User: The target is a PadR family transcription regulator.

Target sequence: MDDLTGFQRDLLVVAAGLDTPNGLDIKSDLETYYTGNINHGRLYPNLDTLVDKGLLEKTKADERTNHYLLTDRGKRELQSRREWEDQYVPTPADDSDGHPTARN

Starting nanobody: QVQLVESGGGLVQAGDSLRLSCAASGRTFIGGAMAWFRQAPGKEREFVAAIEQLYGDTYYADSVRGRFTISKDNAKNTVNLRMNSLKSEDTAIYYCAAARGSRRRRPSDPSAYNYWGQGTQVTVSS

Folding the sequences together gives this model.
């Protein structure tokens, strides 16, 4: 994780959370968080870097598109990162995404 | 291509404990989630609990928090629901559900899940 750019880390997170995504799926989902658009010239080289580092696996979906799947190594790297972040910014148990704080 | 099989349902008395298991066959869900939902007669399907596969975070409906525990066994590709202090209101068909991805949808949303089991009946008498 320390050898990735912030953009590459964000791509890895989004890919891990999607069901069998292609590049456009990852782009569209990340753009709901970002303030700007992500062009193809930025997107695909950075996805390929994640594949080259063994964090994603690239499989052919059809003649023009590929799926990007989290590998076992990619899973371990994300888990390690979360554990490291929790030392500084802990995630409260009752404030998980599936338990809204305003529902009381 | 993914099949979910629930087991462990049955008839018990109020105050008893019961353990449900859900075995997933097919591909392992690296970045997905598994959940339990339940449906009582004449009611809508209701979220019970979920476990996220990547970080292991757990989520519970308020009606079961503190009584039910969801856990996973990665080696067997199973998810378990230990149900303690059962009440008659817990009587329902319990469904296992799974998703390959967990993108930004709440774990309590049934549309977040791609695969569903057939269900196992839990009946709490007394």
């Amino acid at each position: 994780m320390d050898d990735l750019t912030g953009f590459q880390r964000d791509l890895l997170v989004v890919a891990a959370g999607l069901d069998t995504p292609n590049g456009l799926d990852i782009k569209s989902d990340l753009e709901t968080y970002y303030t700007g658009n992500i062009n193809h010239g930025r997107l695909y080289p950075n996805l390929d870097t994640l594949v080259d580092k063994g964090l994603l696996e690239k499989t052919k979906a059809d003649e023009r598109t590929n799926h990007y799947l989290l590998t076992d190594r990619g899973k371990r790297e994300l888990q390690s990162r979360r554990e490291w972040e929790d030392q500084y910014v802990p995630t409260p148990a009752d404030d998980s995404d599936g338990h809204p704080t305003a529902r009381n | 291509q993914v099949q979910l099989v629930e087991s462990g349902g049955g008839l018990v008395q109020a105050g008893d404990s019961l353990r449900l298991s859900c075995a997933a066959s097919g591909r392992t869900f690296i970045g997905g989630a598994m959940a339990w939902f339940r449906q009582a007669p004449g009611k809508e399907r209701e979220f019970v609990a979920a476990i996220e596969q990547l970080y292991g975070d757990t989520y519970y409906a308020d009606s079961v928090r503190g009584r039910f525990t969801i856990s996973k066994d990665n080696a067997k590709n199973t998810v378990n629901l230990r149900m303690n202090s059962l009440k008659s209101e817990d009587t329902a068909i319990y469904y296992c559900a799974a998703a390959r991805g967990s993108r930004r949808r709440r774990p309590s949303d049934p549309s977040a899940y791609n695969y569903w089991g057939q269900g196992t009946q839990v009946t709490v008498s007394s």

Advisor: Every structure and every verdict on binding here comes from a computed prediction, not a measurement.

User: Numbering sequentially along each chain, the first round is D57N, in the nanobody's CDR2. What happens?

Advisor: It gives a predicted loss. The change swaps a negative carboxylate for a neutral amide of similar size, but neither version docks convincingly, so no contact explains the result. The starting design remains the template, the best so far on which changes are made.

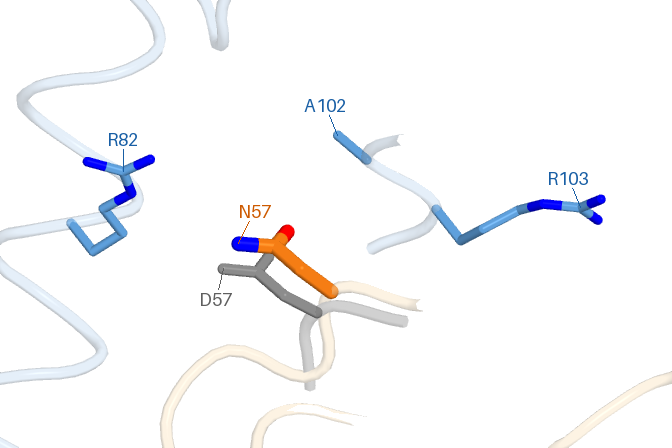
D57N near the target's Arg82, Ala102 and Arg103, with the old side chain gray, the new one orange and target residues blue. Dashes in these pictures mark polar contacts in a single prediction; the description keeps to bonds found in a majority of the models.

User: What about Y59M, also in CDR2?

Advisor: The prediction is essentially unchanged. Whether the side chain is an aromatic ring or a flexible methionine, the nanobody's placement stays uncertain. The template keeps Tyr59.

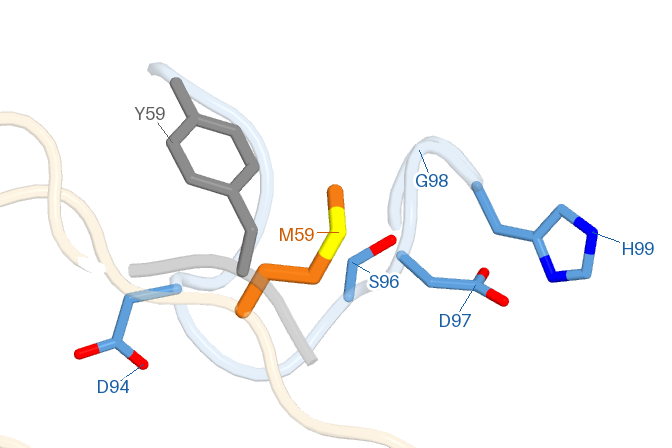
Y59M with the target's Asp94, Ser96, Asp97, Gly98 and His99.

User: And R104E, in CDR3?

Advisor: The modelled interface deteriorates, and Arg104 stays. Reversing the charge might be unhelpful against a target rich in acidic residues, but that is a guess, since neither design has a dependable binding position.

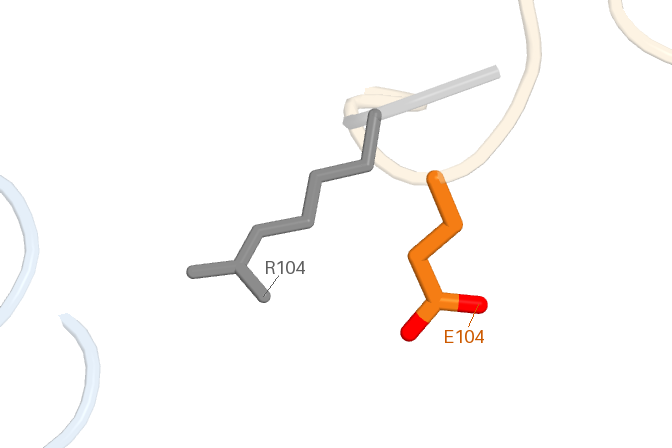
R104E, with the old binder laid onto the new pose and no target residue close enough to draw.

User: How does I30T fare in CDR1?

Advisor: It is about level with the template. Threonine is branched like isoleucine but smaller and polar, and the docking is unresolved with either. The change is not kept.

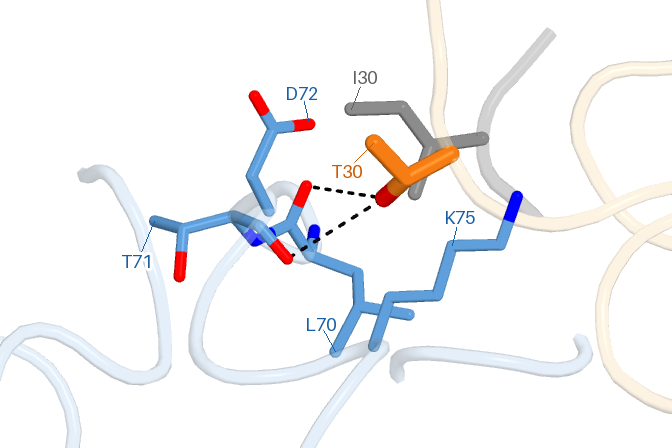
I30T with the target's Leu70, Thr71, Asp72 and Lys75.

User: What if I30T comes with G31F and D57W?

Advisor: Together they bring a predicted loss and are dropped. I30T was neutral alone, which casts suspicion on the added aromatic rings in CDR1 and CDR2. Their effects cannot be separated, though, and there is still no trustworthy complex to inspect.

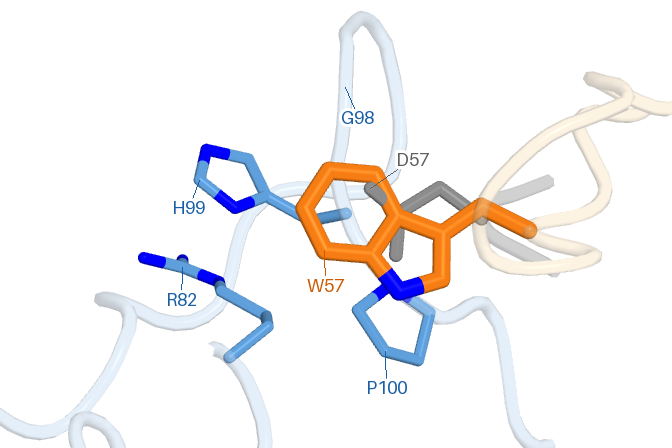
D57W with the target's Arg82, Gly98, His99 and Pro100.

User: The next round is G31L on its own.

Advisor: The modelled interface improves, and this design becomes the template. Leu31 has no consistent contact with the target, so direct packing does not account for the gain. Replacing a flexible glycine may restrict the shapes CDR1 can adopt and help the nanobody settle.

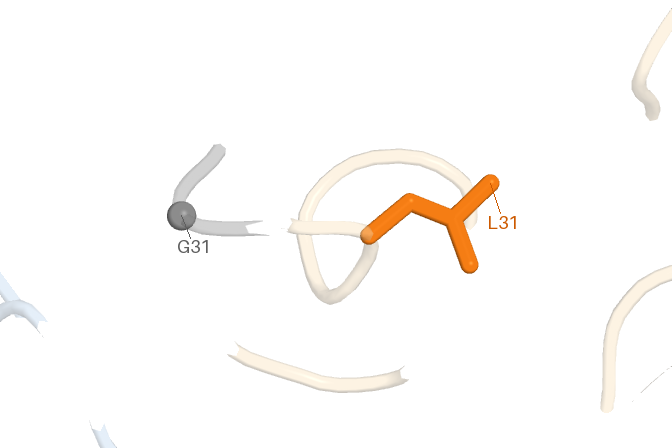
G31L, with the old binder laid onto the new pose and no target residue near enough to show.

User: What does R105L do in CDR3?

Advisor: It yields a predicted gain, so Leu105 joins Leu31 in the template. The arginine only grazed the target's Ala102, and the leucine has no lasting partner. Elsewhere, the binder's Asp62 comes near the target's Asp97, and the binder's Lys72 near the target's Lys75. Such like-charge pairings should be unfavorable, so the contacts leave the gain unexplained.

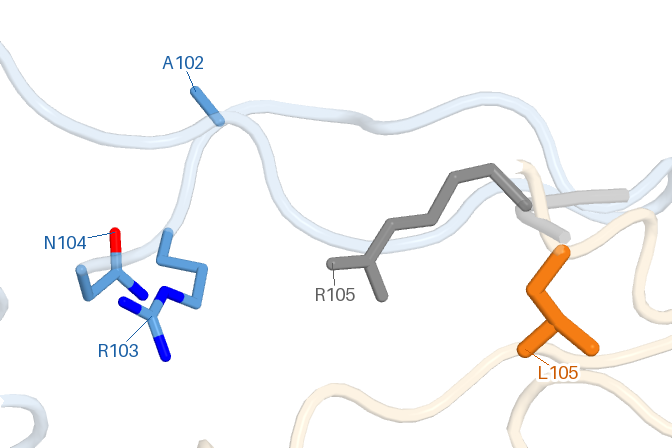
R105L with the target's Ala102, Arg103 and Asn104.

User: And G101S, in the same loop?

Advisor: The predicted result is a draw. Gly101 brushed the target's Gly17 and Asp19, whereas serine hydrogen-bonds to the Gly17 backbone. The nanobody shifts, bringing its Tyr59 against the target's His99 and separating the like-charge pairs. These look like useful adjustments, yet they bring no net benefit, and the template keeps glycine.

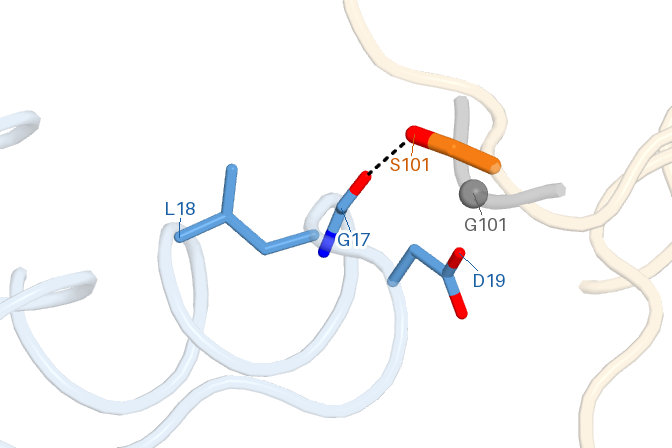
G101S with the target's Gly17, Leu18 and Asp19.

User: What comes of F29L in CDR1 with R103N and R104Q in CDR3?

Advisor: A large predicted loss, and none is carried forward. In the template, the binder's Arg103 forms a salt bridge with the target's Asp29, lies against it and Leu18, and makes a backbone-to-backbone hydrogen bond with Gly17. Phe29 only skims the target's Leu69, as Arg104 does its Thr32.

The variant no longer docks reliably. Asparagine is too short and lacks the charge to replace that salt bridge, which makes R103N a plausible cause, but this round does not isolate it.

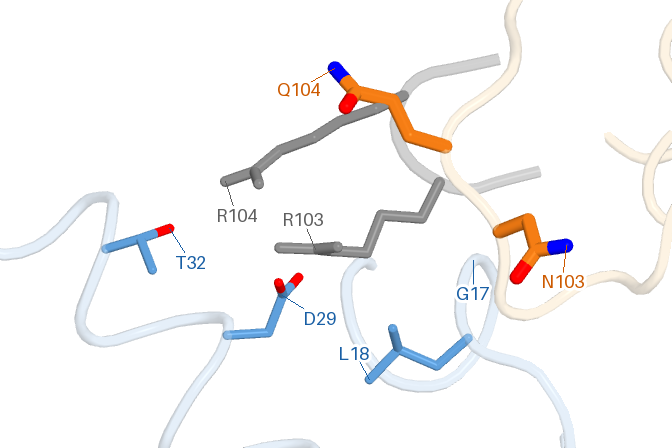
R103N and R104Q laid onto the earlier pose, with the target's Gly17, Leu18, Asp29 and Thr32.

User: How about Y55T and T58K in CDR2, plus S102R in CDR3?

Advisor: The modelled interface deteriorates sharply, leaving no credible placement, so the template stands. Tyr55 rested on the target's helical Leu78, Gln79 and Arg82, a surface that threonine is probably too small to cover. Ser102 shared a backbone hydrogen bond with the target's Gly17, and a bulky arginine might crowd that close approach. Thr58 had only a glancing contact with the target's Asp94. Any of these changes could contribute.

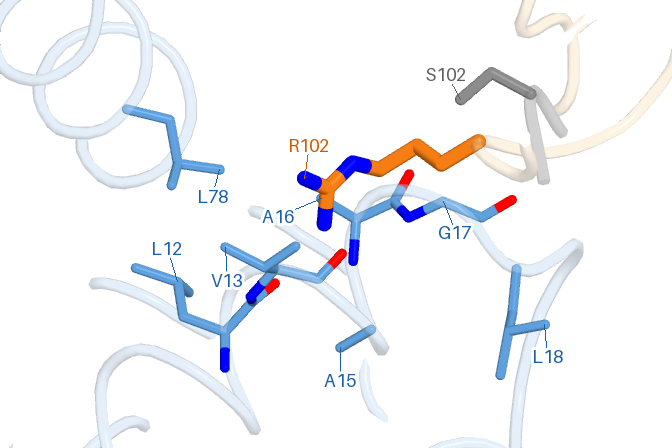
S102R laid onto the earlier pose, with target residues including Ala16, Gly17, Leu18 and Leu78.

User: Next is R106D, again in CDR3.

Advisor: This causes a large predicted loss and is discarded. Arg106 had no persistent target contact, yet with aspartate the docking becomes uncertain. The arginine may support the loop's shape or offer longer-range attraction to the acidic target, but the contacts establish neither.

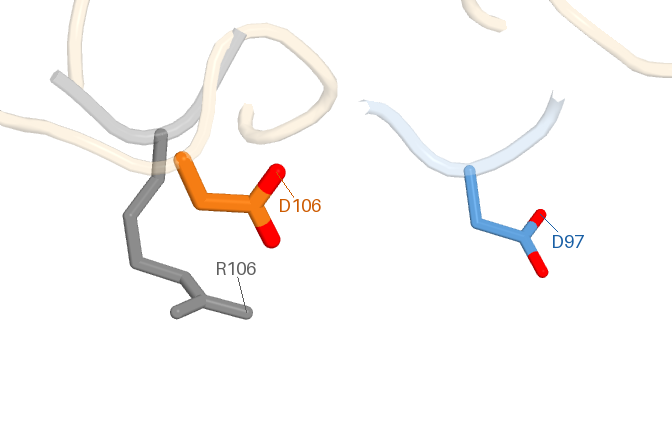
R106D laid onto the earlier pose, with the target's Asp97.

User: What happens with L54W in CDR2?

Advisor: The modelled interface deteriorates badly, and Leu54 stays. The leucine nestles against the target's Lys75, while its backbone hydrogen-bonds to the target's Gln79. With tryptophan, no well-defined complex remains. The likely reading is that a large, rigid indole does not fit where the backbone sits so close to the helix.

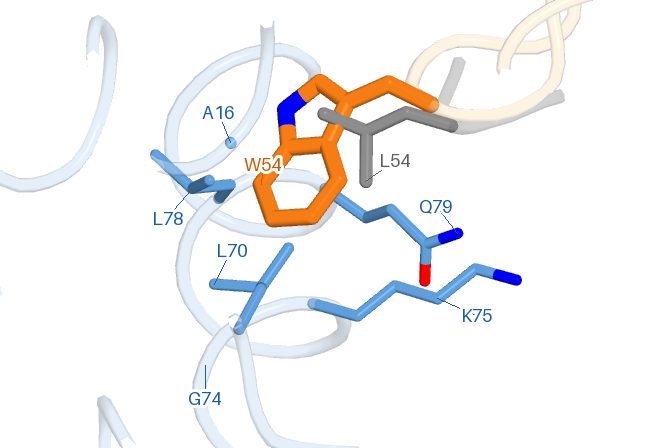
L54W laid onto the earlier pose, with target residues including Leu70, Lys75, Leu78 and Gln79.

User: And F29V alone?

Advisor: The predicted loss is large, and the nanobody's placement becomes unreliable. Phe29, which is retained, makes only faint contact with the target's Leu69, so its ring may matter more for supporting CDR1 from within. The earlier variant containing F29L also shrank this side chain, another reason not to blame that loss entirely on R103N.

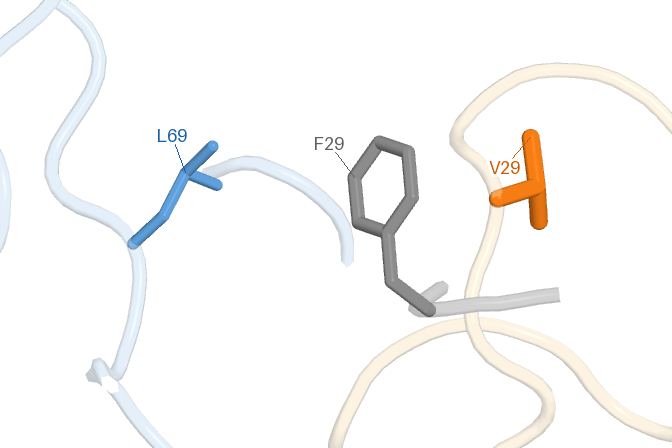
F29V laid onto the earlier pose, with the target's Leu69.

User: What about Y55W, R100D and G101K together?

Advisor: They produce a large predicted loss, with no dependable docking, and are set aside. The binder's Arg100 lay against the target's Asp19 and formed a salt bridge with it, which aspartate cannot do. Lysine adds bulk where Gly101 skirted the target's Gly17 and Asp19, and tryptophan enlarges the ring that sat on its Leu78, Gln79 and Arg82. Repulsion and crowding are both plausible, but their shares are unknown.

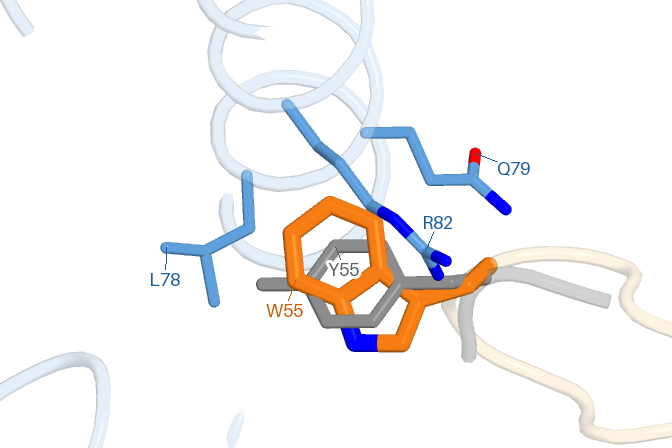
Y55W with the target's Leu78, Gln79 and Arg82.

User: How does R104T turn out?

Advisor: The modelled interface deteriorates severely, so the template is unaltered. Arg104 has just a light contact with the target's Thr32, too little to explain why the threonine variant has no settled position. Glutamate, threonine and glutamine, the last alongside other changes, have all accompanied losses here. That suggests arginine's positive charge or length matters.

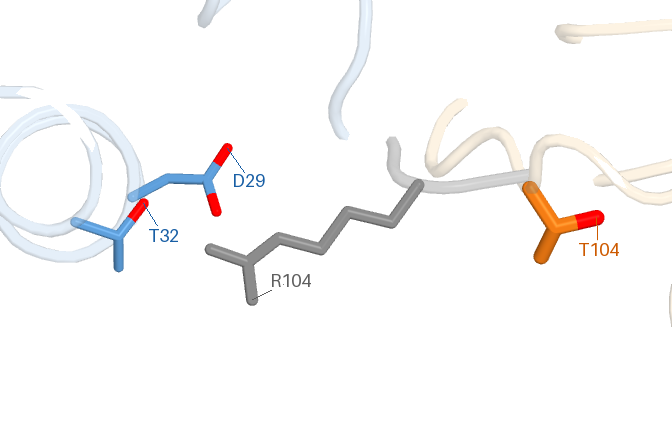
R104T with the target's Asp29 and Thr32.

User: What do I30D, Y55F and G101S do in combination?

Advisor: They deliver a large predicted gain, and all are carried into the new template. Ile30 only brushed the target's Asp19 and Thr20. As the nanobody shifts, Asp30 instead lies against the target's Lys75 and forms a salt bridge with it, although the like-charged Asp72 is nearby. Phe55 keeps the tyrosine's contacts with the target's Leu78, Gln79 and Arg82, so the hydroxyl appears dispensable. Ser101 presses against the target's Asp19, which glycine only grazed.

The binder's Leu31 now meets the target's Leu70 and Lys75, and Leu54 adds packing against Gln79. The like-charge pairings of the binder's Asp62 and Lys72 also disappear, though G101S alone achieved that without a gain. The new salt bridge and closer packing are an attractive explanation, but the credit belongs to the combination.

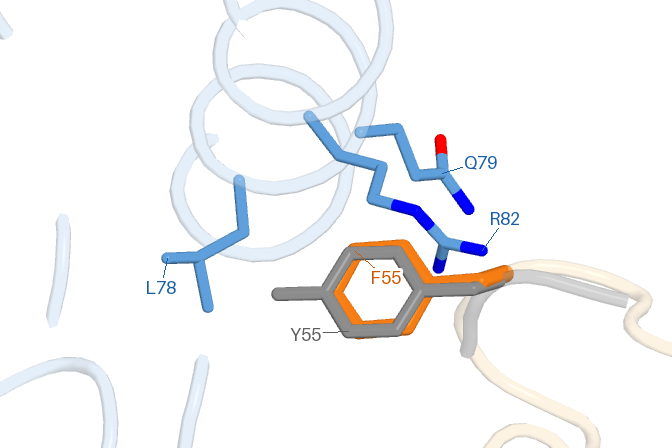
Y55F with the target's Leu78, Gln79 and Arg82.

User: And R100D by itself, on this template?

Advisor: It gives a predicted loss, so Arg100 is kept. Aspartate still touches the target's Asp19, but the salt bridge gives way to a meeting of negative charges, and the binder's Ser101 loses its contact with Asp19 too. This suggests that touching Asp19 is not enough and that the charge should be complementary.

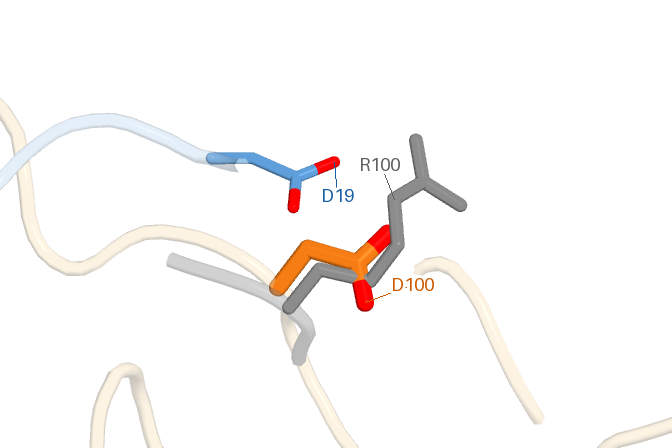
R100D with the target's Asp19.

User: Which design comes out best overall?

Advisor: The one carrying I30D, G31L, Y55F, G101S and R105L. Its predicted binding is far better than the start's and its interface is modelled with confidence, though whether it really binds is unknown.

Final sequence: QVQLVESGGGLVQAGDSLRLSCAASGRTFDLGAMAWFRQAPGKEREFVAAIEQLFGDTYYADSVRGRFTISKDNAKNTVNLRMNSLKSEDTAIYYCAAARSSRRLRPSDPSAYNYWGQGTQVTVSS

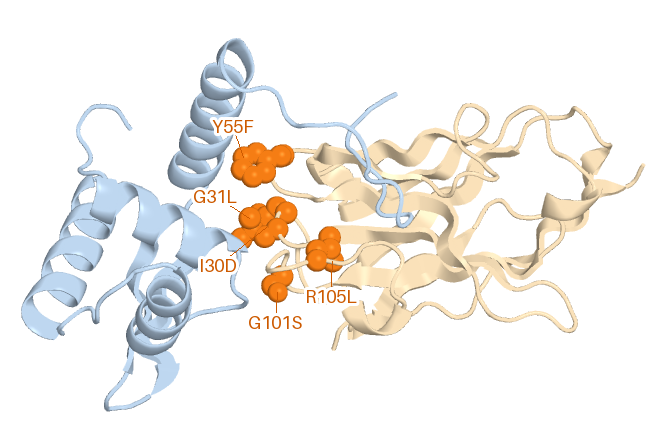
The whole final complex, with the target pale blue, the binder pale orange and side chains that differ from the start as orange spheres.

User: So what does this target want from a binder?

Advisor: The predictions favor positive side chains facing its acidic residues. The binder's Arg27 and Arg100 form salt bridges with Asp19 in a target loop, with the small Ser101 alongside. The binder's Arg103 pairs with Asp29, lies against Leu18 and hydrogen-bonds to Gly17 through its backbone. The framework's Arg65 reaches the target's Asp94.

Along the target's helix from Lys75 to Arg82, they favor moderately sized hydrophobic groups flanked by acids. The binder's Leu31 covers Lys75 and Leu70 on a nearby strand, Leu54 contacts Lys75, Leu78 and Gln79, and Phe55 spans Leu78, Gln79 and Arg82. On either side, the binder's Asp30 pairs with Lys75 and Asp57 with Arg82, while its Tyr59 rests on the target's Pro100. Several of these roles are read from the final model and not tested singly there.

The predictions argue against an acid at binder position 100, tryptophan at 54 and a smaller side chain at 29. They also favor keeping Arg104 and Arg106, which, like Phe29, appear to matter despite having little or no direct contact with the target.